# A helical minibinder against a fungal LYR protein

A leucine lies in the middle of this binding site, with aromatic side chains to one side and arginines around the rim. It belongs to a Complex 1 LYR protein domain-containing protein from Auriculariales, which was the target of an 88-residue minibinder. All structures and binding changes described here are computer predictions rather than experimental observations.

Target sequence: MHRPLSGIQREALALYRRALRMVRTKPPATRDHFLALVRSHFRTQAHAVSPRNVSAVEYLMRRTQRTLEGWEDDGVRDVGVTPDMTTGRRK

Starting binder: SSSSDSAAVRYIKKLLKQIIKQKAEDYGSPEKAEEIIKRISKANEKQLEKVVDIVIELMESIESLSEKEAEKLVDKVFDQLLELFEEQ

Here is the predicted structure of the unmutated complex.
């Protein structure tokens, strides 16, 4: 994070924009599911921000990027926001 | 307007405000920056998406500009951002 602050901020915003563009490629019926998970990823990044450990945010951004690459596959048409944990009924 | 932002939205708004503030410190237009920051705080998600697009374009374009060119671009983009908020 002591590297150019604009560089880290730019990467985080670019990742967010890429995620929103991905959501727009999904069926209208499932876009809210993808958006909820995108928000979950950025919430996790927000909680990890620390003046003492700037590489935690960089690590989480890389993990979000890898997840997003999977979601960008056109064959991925829906995702579970919290499939087994929120409903609990599948178990 | 948007008074109940998710943690993710609050984080994105924070990043945007930091960038706007930094560009004004580096290149000028502080009065416009102050207004933009106030508007970002109240932006709904639709407006926020448009602001993100504009700010990323600014950051990408500014990397290859002289200081004088960057000052002009920042002022123009700040006008674009203010215009976005006036339409909504």
């Amino acid at each position: 994070m002591h590297r150019p602050l604009s560089g880290i901020q730019r990467e985080a915003l670019a990742l967010y924009r890429r995620a929103l563009r991905m959501v727009r490629t999904k069926p209208p019926a499932t876009r809210d599911h993808f958006l909820a998970l995108v928000r979950s990823h950025f919430r996790t990044q927000a909680h990890a921000v620390s003046p003492r450990n700037v590489s935690a945010v960089e690590y989480l951004m890389r993990r979000t990027q890898r997840t997003l690459e999977g979601w960008e596959d056109d064959g991925v048409r829906d995702v579970g926001v919290t499939p087994d944990m929120t409903t609990g009924r599948r178990k | 307007s948007s008074s109940s932002d998710s943690a993710a939205v609050r984080y994105i708004k924070k990043l945007l405000k930091q960038i706007i503030k930094q560009k004004a410190e580096d290149y000028g237009s502080p009065e416009k920056a102050e207004e933009i920051i106030k508007r970002i705080s109240k932006a709904n998600e639709k407006q926020l998406e448009k602001v993100v697009d504009i700010v990323i374009e600014l950051m990408e374009s500014i990397e290859s500009l002289s200081e004088k060119e960057a000052e002009k671009l920042v002022d123009k983009v700040f006008d674009q951002l203010l215009e976005l908020f006036e339409e909504q």

The central leucine was target L13. In the starting model, the binder's first helix lay across it and reached target Q9, Y16 and F42. The binder's third helix also touched L13, and its glutamates paired with target R10, R24 and R39. Each mutant carried a single change and was compared with the parent, meaning the best design up to that point.

## The first helix along target Q9, L13 and F42

With the binder change A8L, computed binding went down sharply. The alanine had rested against target R39, whereas the leucine met target F42, and the whole binder shifted. Binder Y11 left target F42 and A46 for V57, binder A7 moved from target R43 to A46, and binder E49 gained a salt bridge to target R39. The larger side chain probably could not fit without displacing its neighbours.

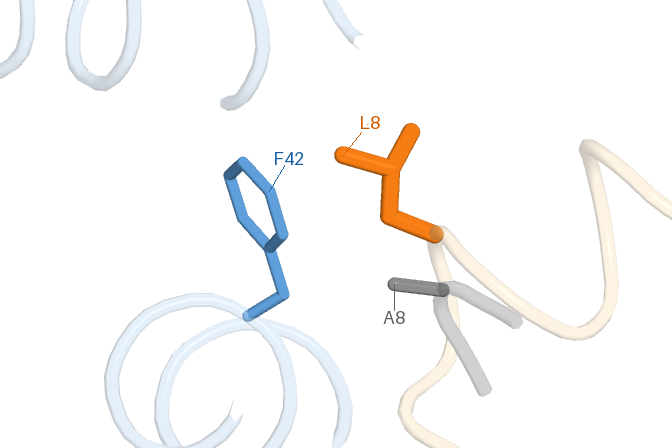
A8L beside target F42, with the old binder overlaid on the new pose, the old side chain in gray, the new one in orange and the target in blue. The close-ups each come from a single predicted structure, whose polar contacts are dashed; some don't hold up in repeat predictions, and the text doesn't count them.

Shortening binder I12 with I12V was expected to hurt. The isoleucine had reached target L13, Y16 and F42, but valine touched only Y16. Valine is also hydrophobic and branched, with just one carbon fewer, so the likely cost was an incompletely filled space among these side chains.

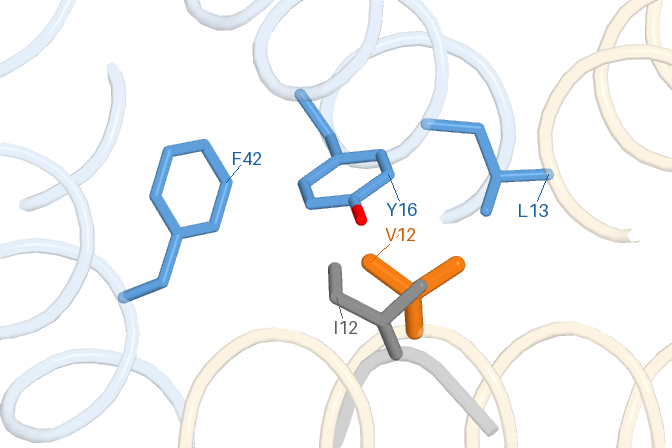
I12V with target L13, Y16 and F42.

The A8Q mutant ranked lower than the parent. Glutamine gave up the alanine's contact with target R39 and lay against target Y16 and F42, while binder Y11 lost touch with F42. A polar side chain had thus disturbed the same neighbour as the hydrophobic leucine, which suggested that size was the shared difficulty.

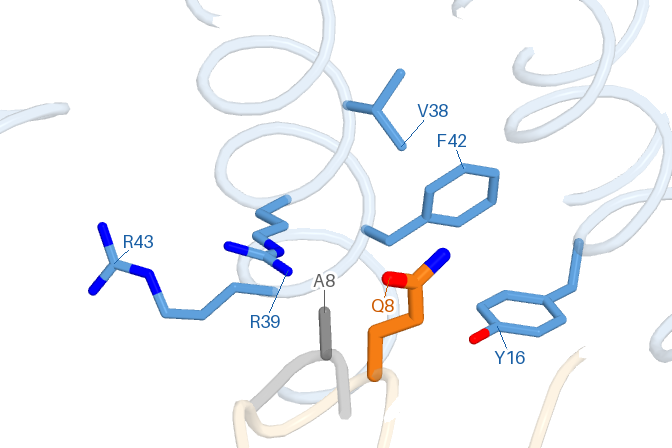
A8Q among target Y16, R39, F42 and R43.

Computed binding fell steeply with I12T. The model could not place this mutant on the target with confidence, so its contacts could not be interpreted. Threonine has roughly the shape of valine, with a hydroxyl in place of a methyl. It may have combined a short reach with the cost of burying a polar group among target L13, Y16 and F42.

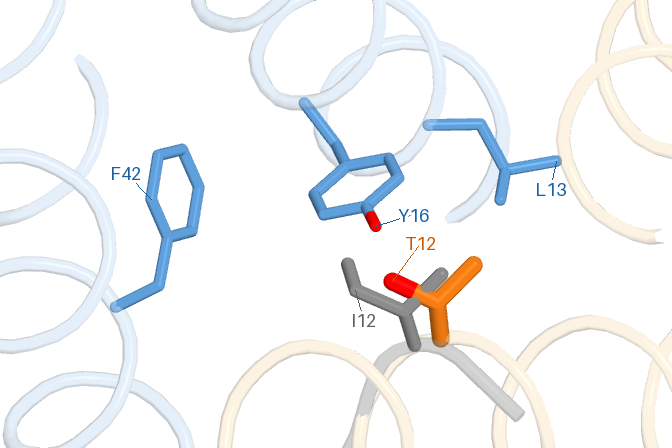
I12T near target L13, Y16 and F42.

Q18H, farther along the binder helix, was expected to hurt. The glutamine had formed a hydrogen bond with target Q9, which the histidine only grazed. Histidine can also form hydrogen bonds, but its rigid ring probably could not put a donor or acceptor where the flexible amide had been.

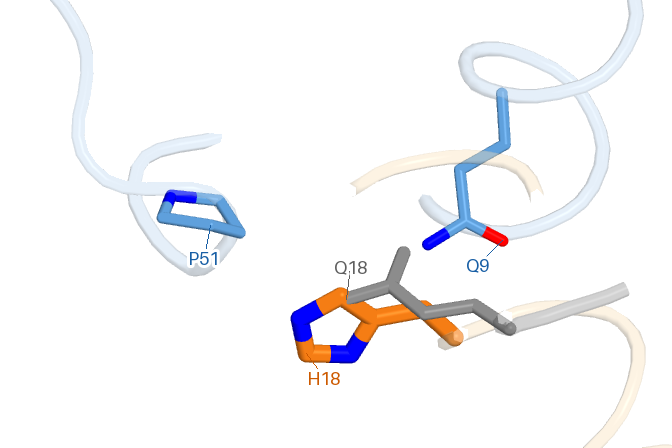
Q18H with target Q9 and P51.

## The hydrophobic centre and its aromatic flank

On the binder's third helix, I56F ranked lower. Isoleucine had touched target L13, A14 and R17, and phenylalanine kept A14 and R17 but missed L13. Binder I12 and L15 also lost target L13, and binder I19 slid from target Q9 to L5. New contacts with target R17, including a salt bridge from binder E57, did not compensate. The ring seemed to loosen the packing around the central leucine.

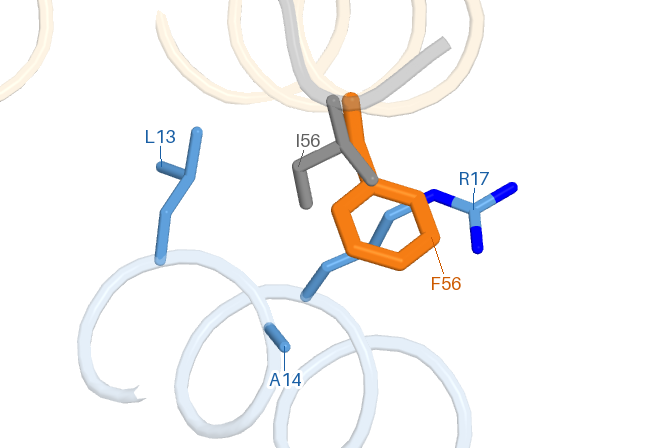
I56F against target L13, A14 and R17.

Removing the hydroxyl of binder Y11 with Y11F brought computed binding down. Tyrosine had lain against target F42, A46 and V49, while phenylalanine held only A46, and binder I12 lost target F42 as well. The hydroxyl may have helped seat the ring, although no hydrogen bond from it was identified.

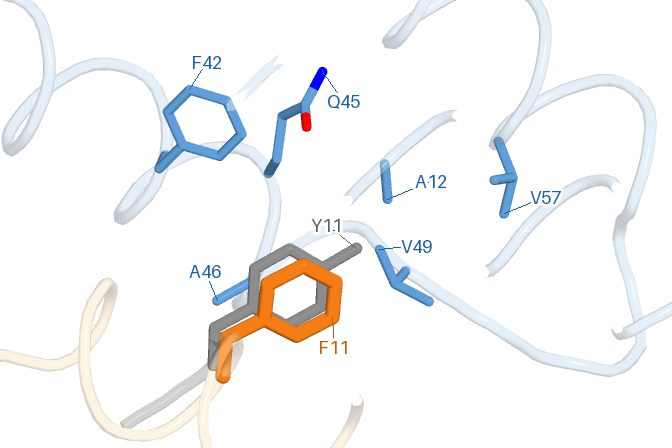
Y11F near target F42, A46 and V49.

I12F ranked far below the parent. Phenylalanine kept the isoleucine's contacts with target L13, Y16 and F42 and added target A12, but binder Y11 lost F42. Touching more of the target was evidently no guarantee of a better fit. Together with the valine and threonine results, this suggested a hydrophobic space closely matched to isoleucine.

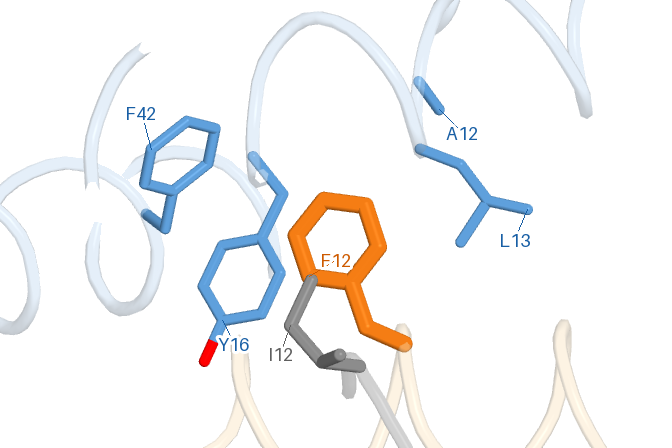
I12F among target A12, L13, Y16 and F42.

## The third helix and the target's arginines

With the charge reversal E60K in the binder, computed binding went up. The glutamate had made only marginal contact with target R10 and R17. Lysine lay along R10, though it also brought a positive charge near R17. Long side chains can pack through their hydrocarbon segments, and that may have outweighed the repulsion, since the glutamate had no salt bridge to lose. The E60K mutant became the parent.

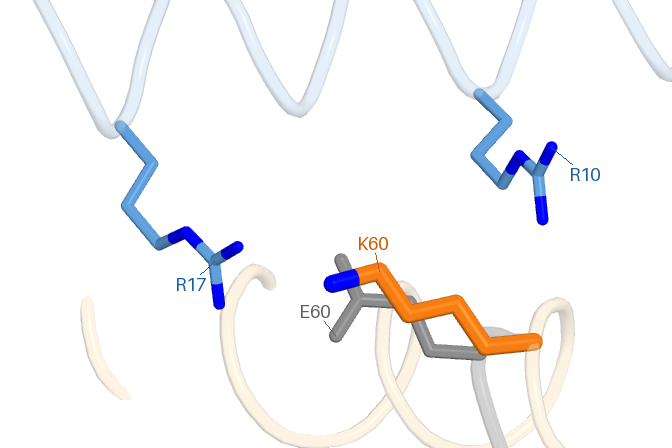
E60K with target R10 and R17.

The binder change E45N was expected to hurt. This glutamate had formed a salt bridge with target R39, and the shorter, neutral asparagine scarcely reached the arginine. Binder L15 gained a contact with target Q9, but the lost charge pair probably mattered more. The contrast with position 60 suggested that an acid's value depends on whether it actually pairs with a nearby arginine.

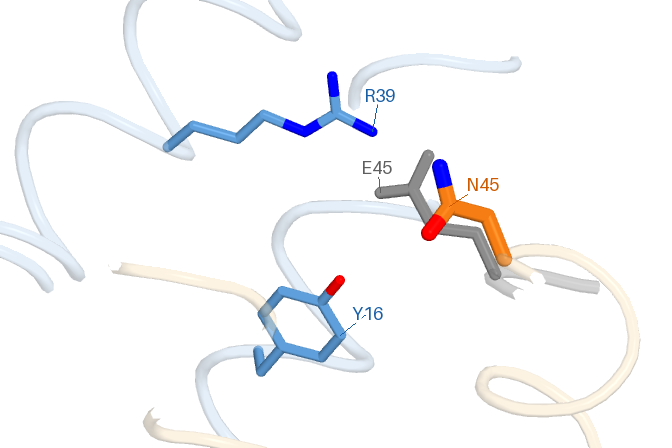
E45N near target Y16 and R39.

## The first helix from position 11 to 16

Y11F, now made in the parent carrying K60, sent computed binding far down. This time phenylalanine kept all the tyrosine's partners, target F42, Q45, A46 and V49, and binder L15 gained target Q9. As in the earlier Y11F mutant, binder I12 lost target F42. That recurring loss hinted at a subtle change in how the helix sat, but the contacts did not account for so large a drop.

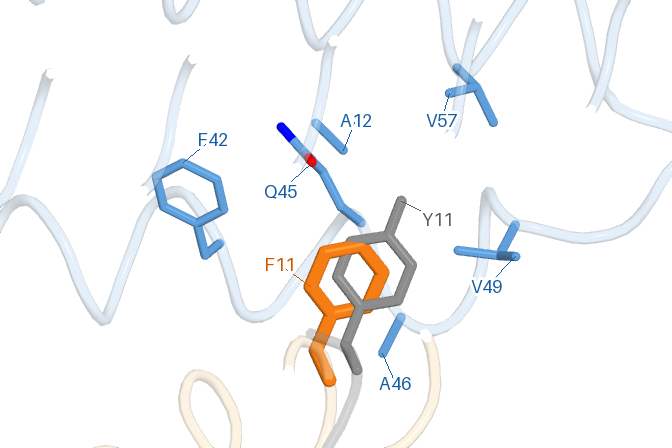
Y11F in the K60 parent, with target F42, Q45, A46 and V49.

The binder's L16F mutant ranked much lower. Both leucine and phenylalanine touched target L13. Elsewhere, binder Y11 lost target Q45, while binder L15 gained target Q9 and binder V52 gained target R17. These modest shifts left the result largely unexplained, though the ring may have been too bulky for the space beside L13.

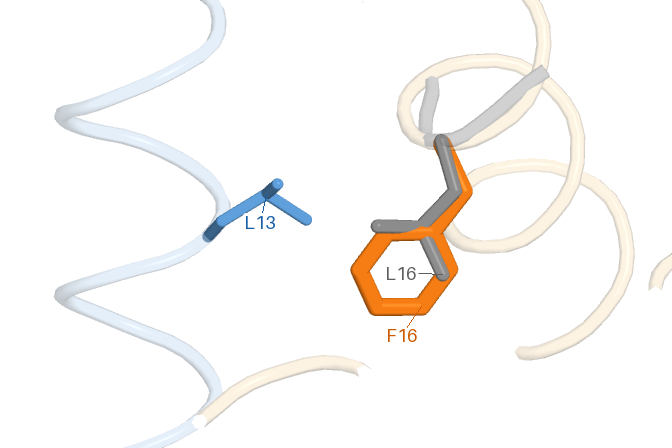
L16F beside target L13.

Y11I was expected to hurt badly. Of the tyrosine's partners, isoleucine retained only target A46, and binder A8 and I12 both lost target F42. Binder L15 gained target Q9, binder V55 gained target L13, and binder K60 moved away from target R17, without making up the difference. Neither phenylalanine nor isoleucine had preserved the contact between binder I12 and target F42, which suggested that the full tyrosine helped organize this patch.

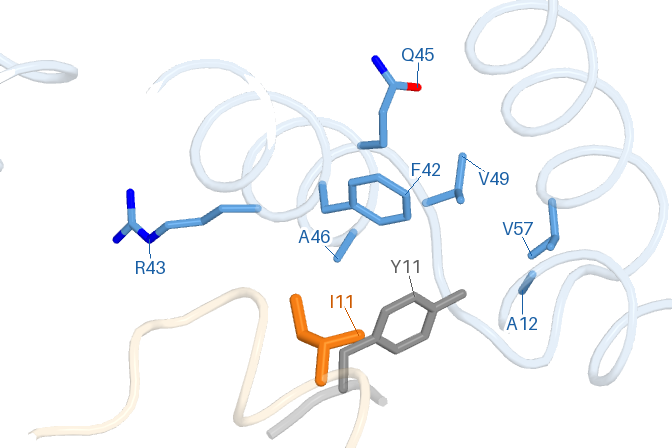
Y11I near target F42, Q45, A46 and V49.

Computed binding rose with the binder change L15I. Leucine had touched target L13, and isoleucine kept that contact while also reaching target Q9. Binder K60 no longer sat close to the like charge of target R17. The two side chains are isomers, so branching nearer the backbone may simply have fitted this surface better. Both contact shifts had also appeared in lower-ranking mutants, however, so neither was a sufficient explanation. I15 was carried forward with K60.

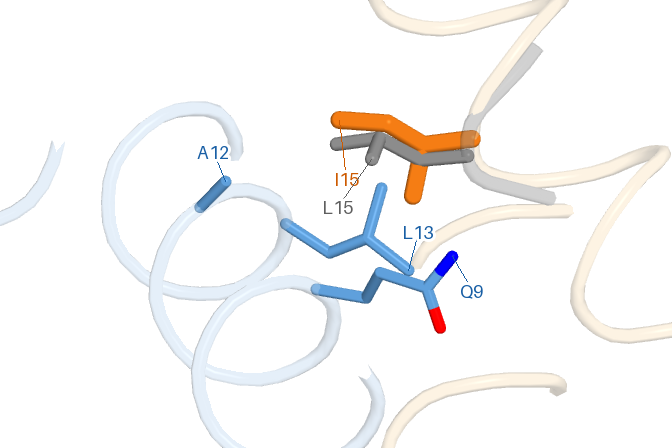
L15I with target Q9, A12 and L13.

## The binder's N-terminal loop and the adjoining helix

S6Y, in the loop before the binder's first helix, ranked higher. The serine had only brushed target R39. Tyrosine lay against both R39 and R89, near the target's C terminus, and formed hydrogen bonds with both. Binder E45 lost a hydrogen bond to target Y16. Tyrosine suits arginine because it offers a flat ring and a polar hydroxyl, and a loop at the rim probably had room for it. Y6 joined I15 and K60 in the parent.

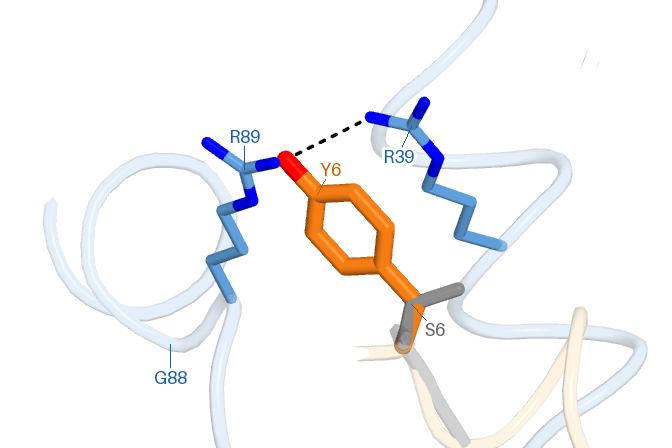
S6Y with target R39 and R89.

When I12F was made in this parent, computed binding again dropped heavily. The ring once more added target A12 to the isoleucine's partners, L13, Y16 and F42. Binder Y11 lost target F42 and Q45, and binder I19 lost target Q9. The changes carried forward had apparently created no extra room at position 12.

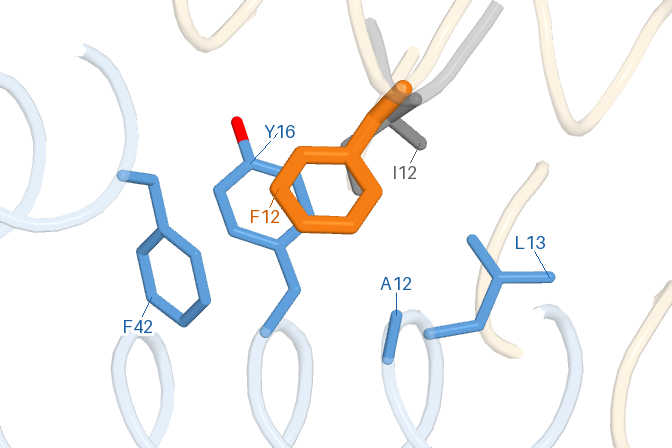
I12F in the parent carrying Y6, I15 and K60, with target A12, L13, Y16 and F42.

## The whole interface

The best design combined S6Y, L15I and E60K. It ranked far higher than the starting binder in predicted binding, and its interface was modelled with confidence.

Final binder: SSSSDYAAVRYIKKILKQIIKQKAEDYGSPEKAEEIIKRISKANEKQLEKVVDIVIELMKSIESLSEKEAEKLVDKVFDQLLELFEEQ

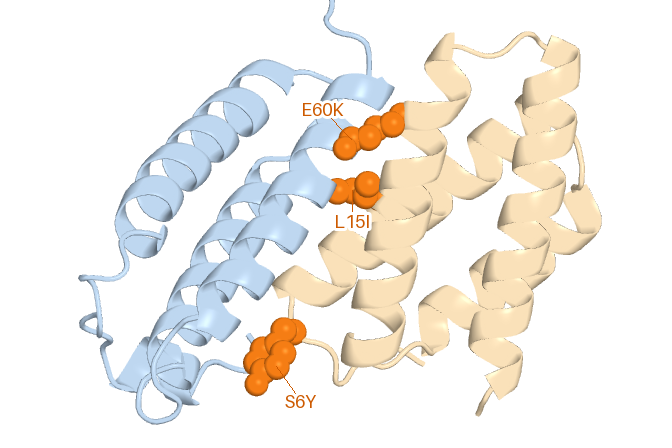
The final complex, with the target in pale blue, the binder in pale orange and the side chains that differ from the start as orange spheres.

At the centre, the predictions favored closely fitted aliphatic side chains around target L13: isoleucine at binder positions 12, 15 and 56, and leucine at 16. Beside target F42, they favored a small alanine at binder position 8 and tyrosine at 11.

At the rim, they favored binder Q18 for its hydrogen bond to target Q9, binder E45 for its salt bridge to target R39, and binder Y6 against target R39 and R89. Binder K60 was preferred to glutamate along target R10, even though it lay near target R17 again in the final model. That model also paired binder E49 with target R24, binder D53 with target R17 and R21, and binder E63 with target R10, but no mutant tested those positions.

The predictions argued against phenylalanine at binder positions 12, 16 and 56, shorter or polar side chains at 12, added bulk at 8, and replacing Y11, Q18 or E45 with even a close relative. Overall, they favored keeping the snug hydrophobic centre and its polar anchors, and adding contacts at rim positions that had scarcely reached the target.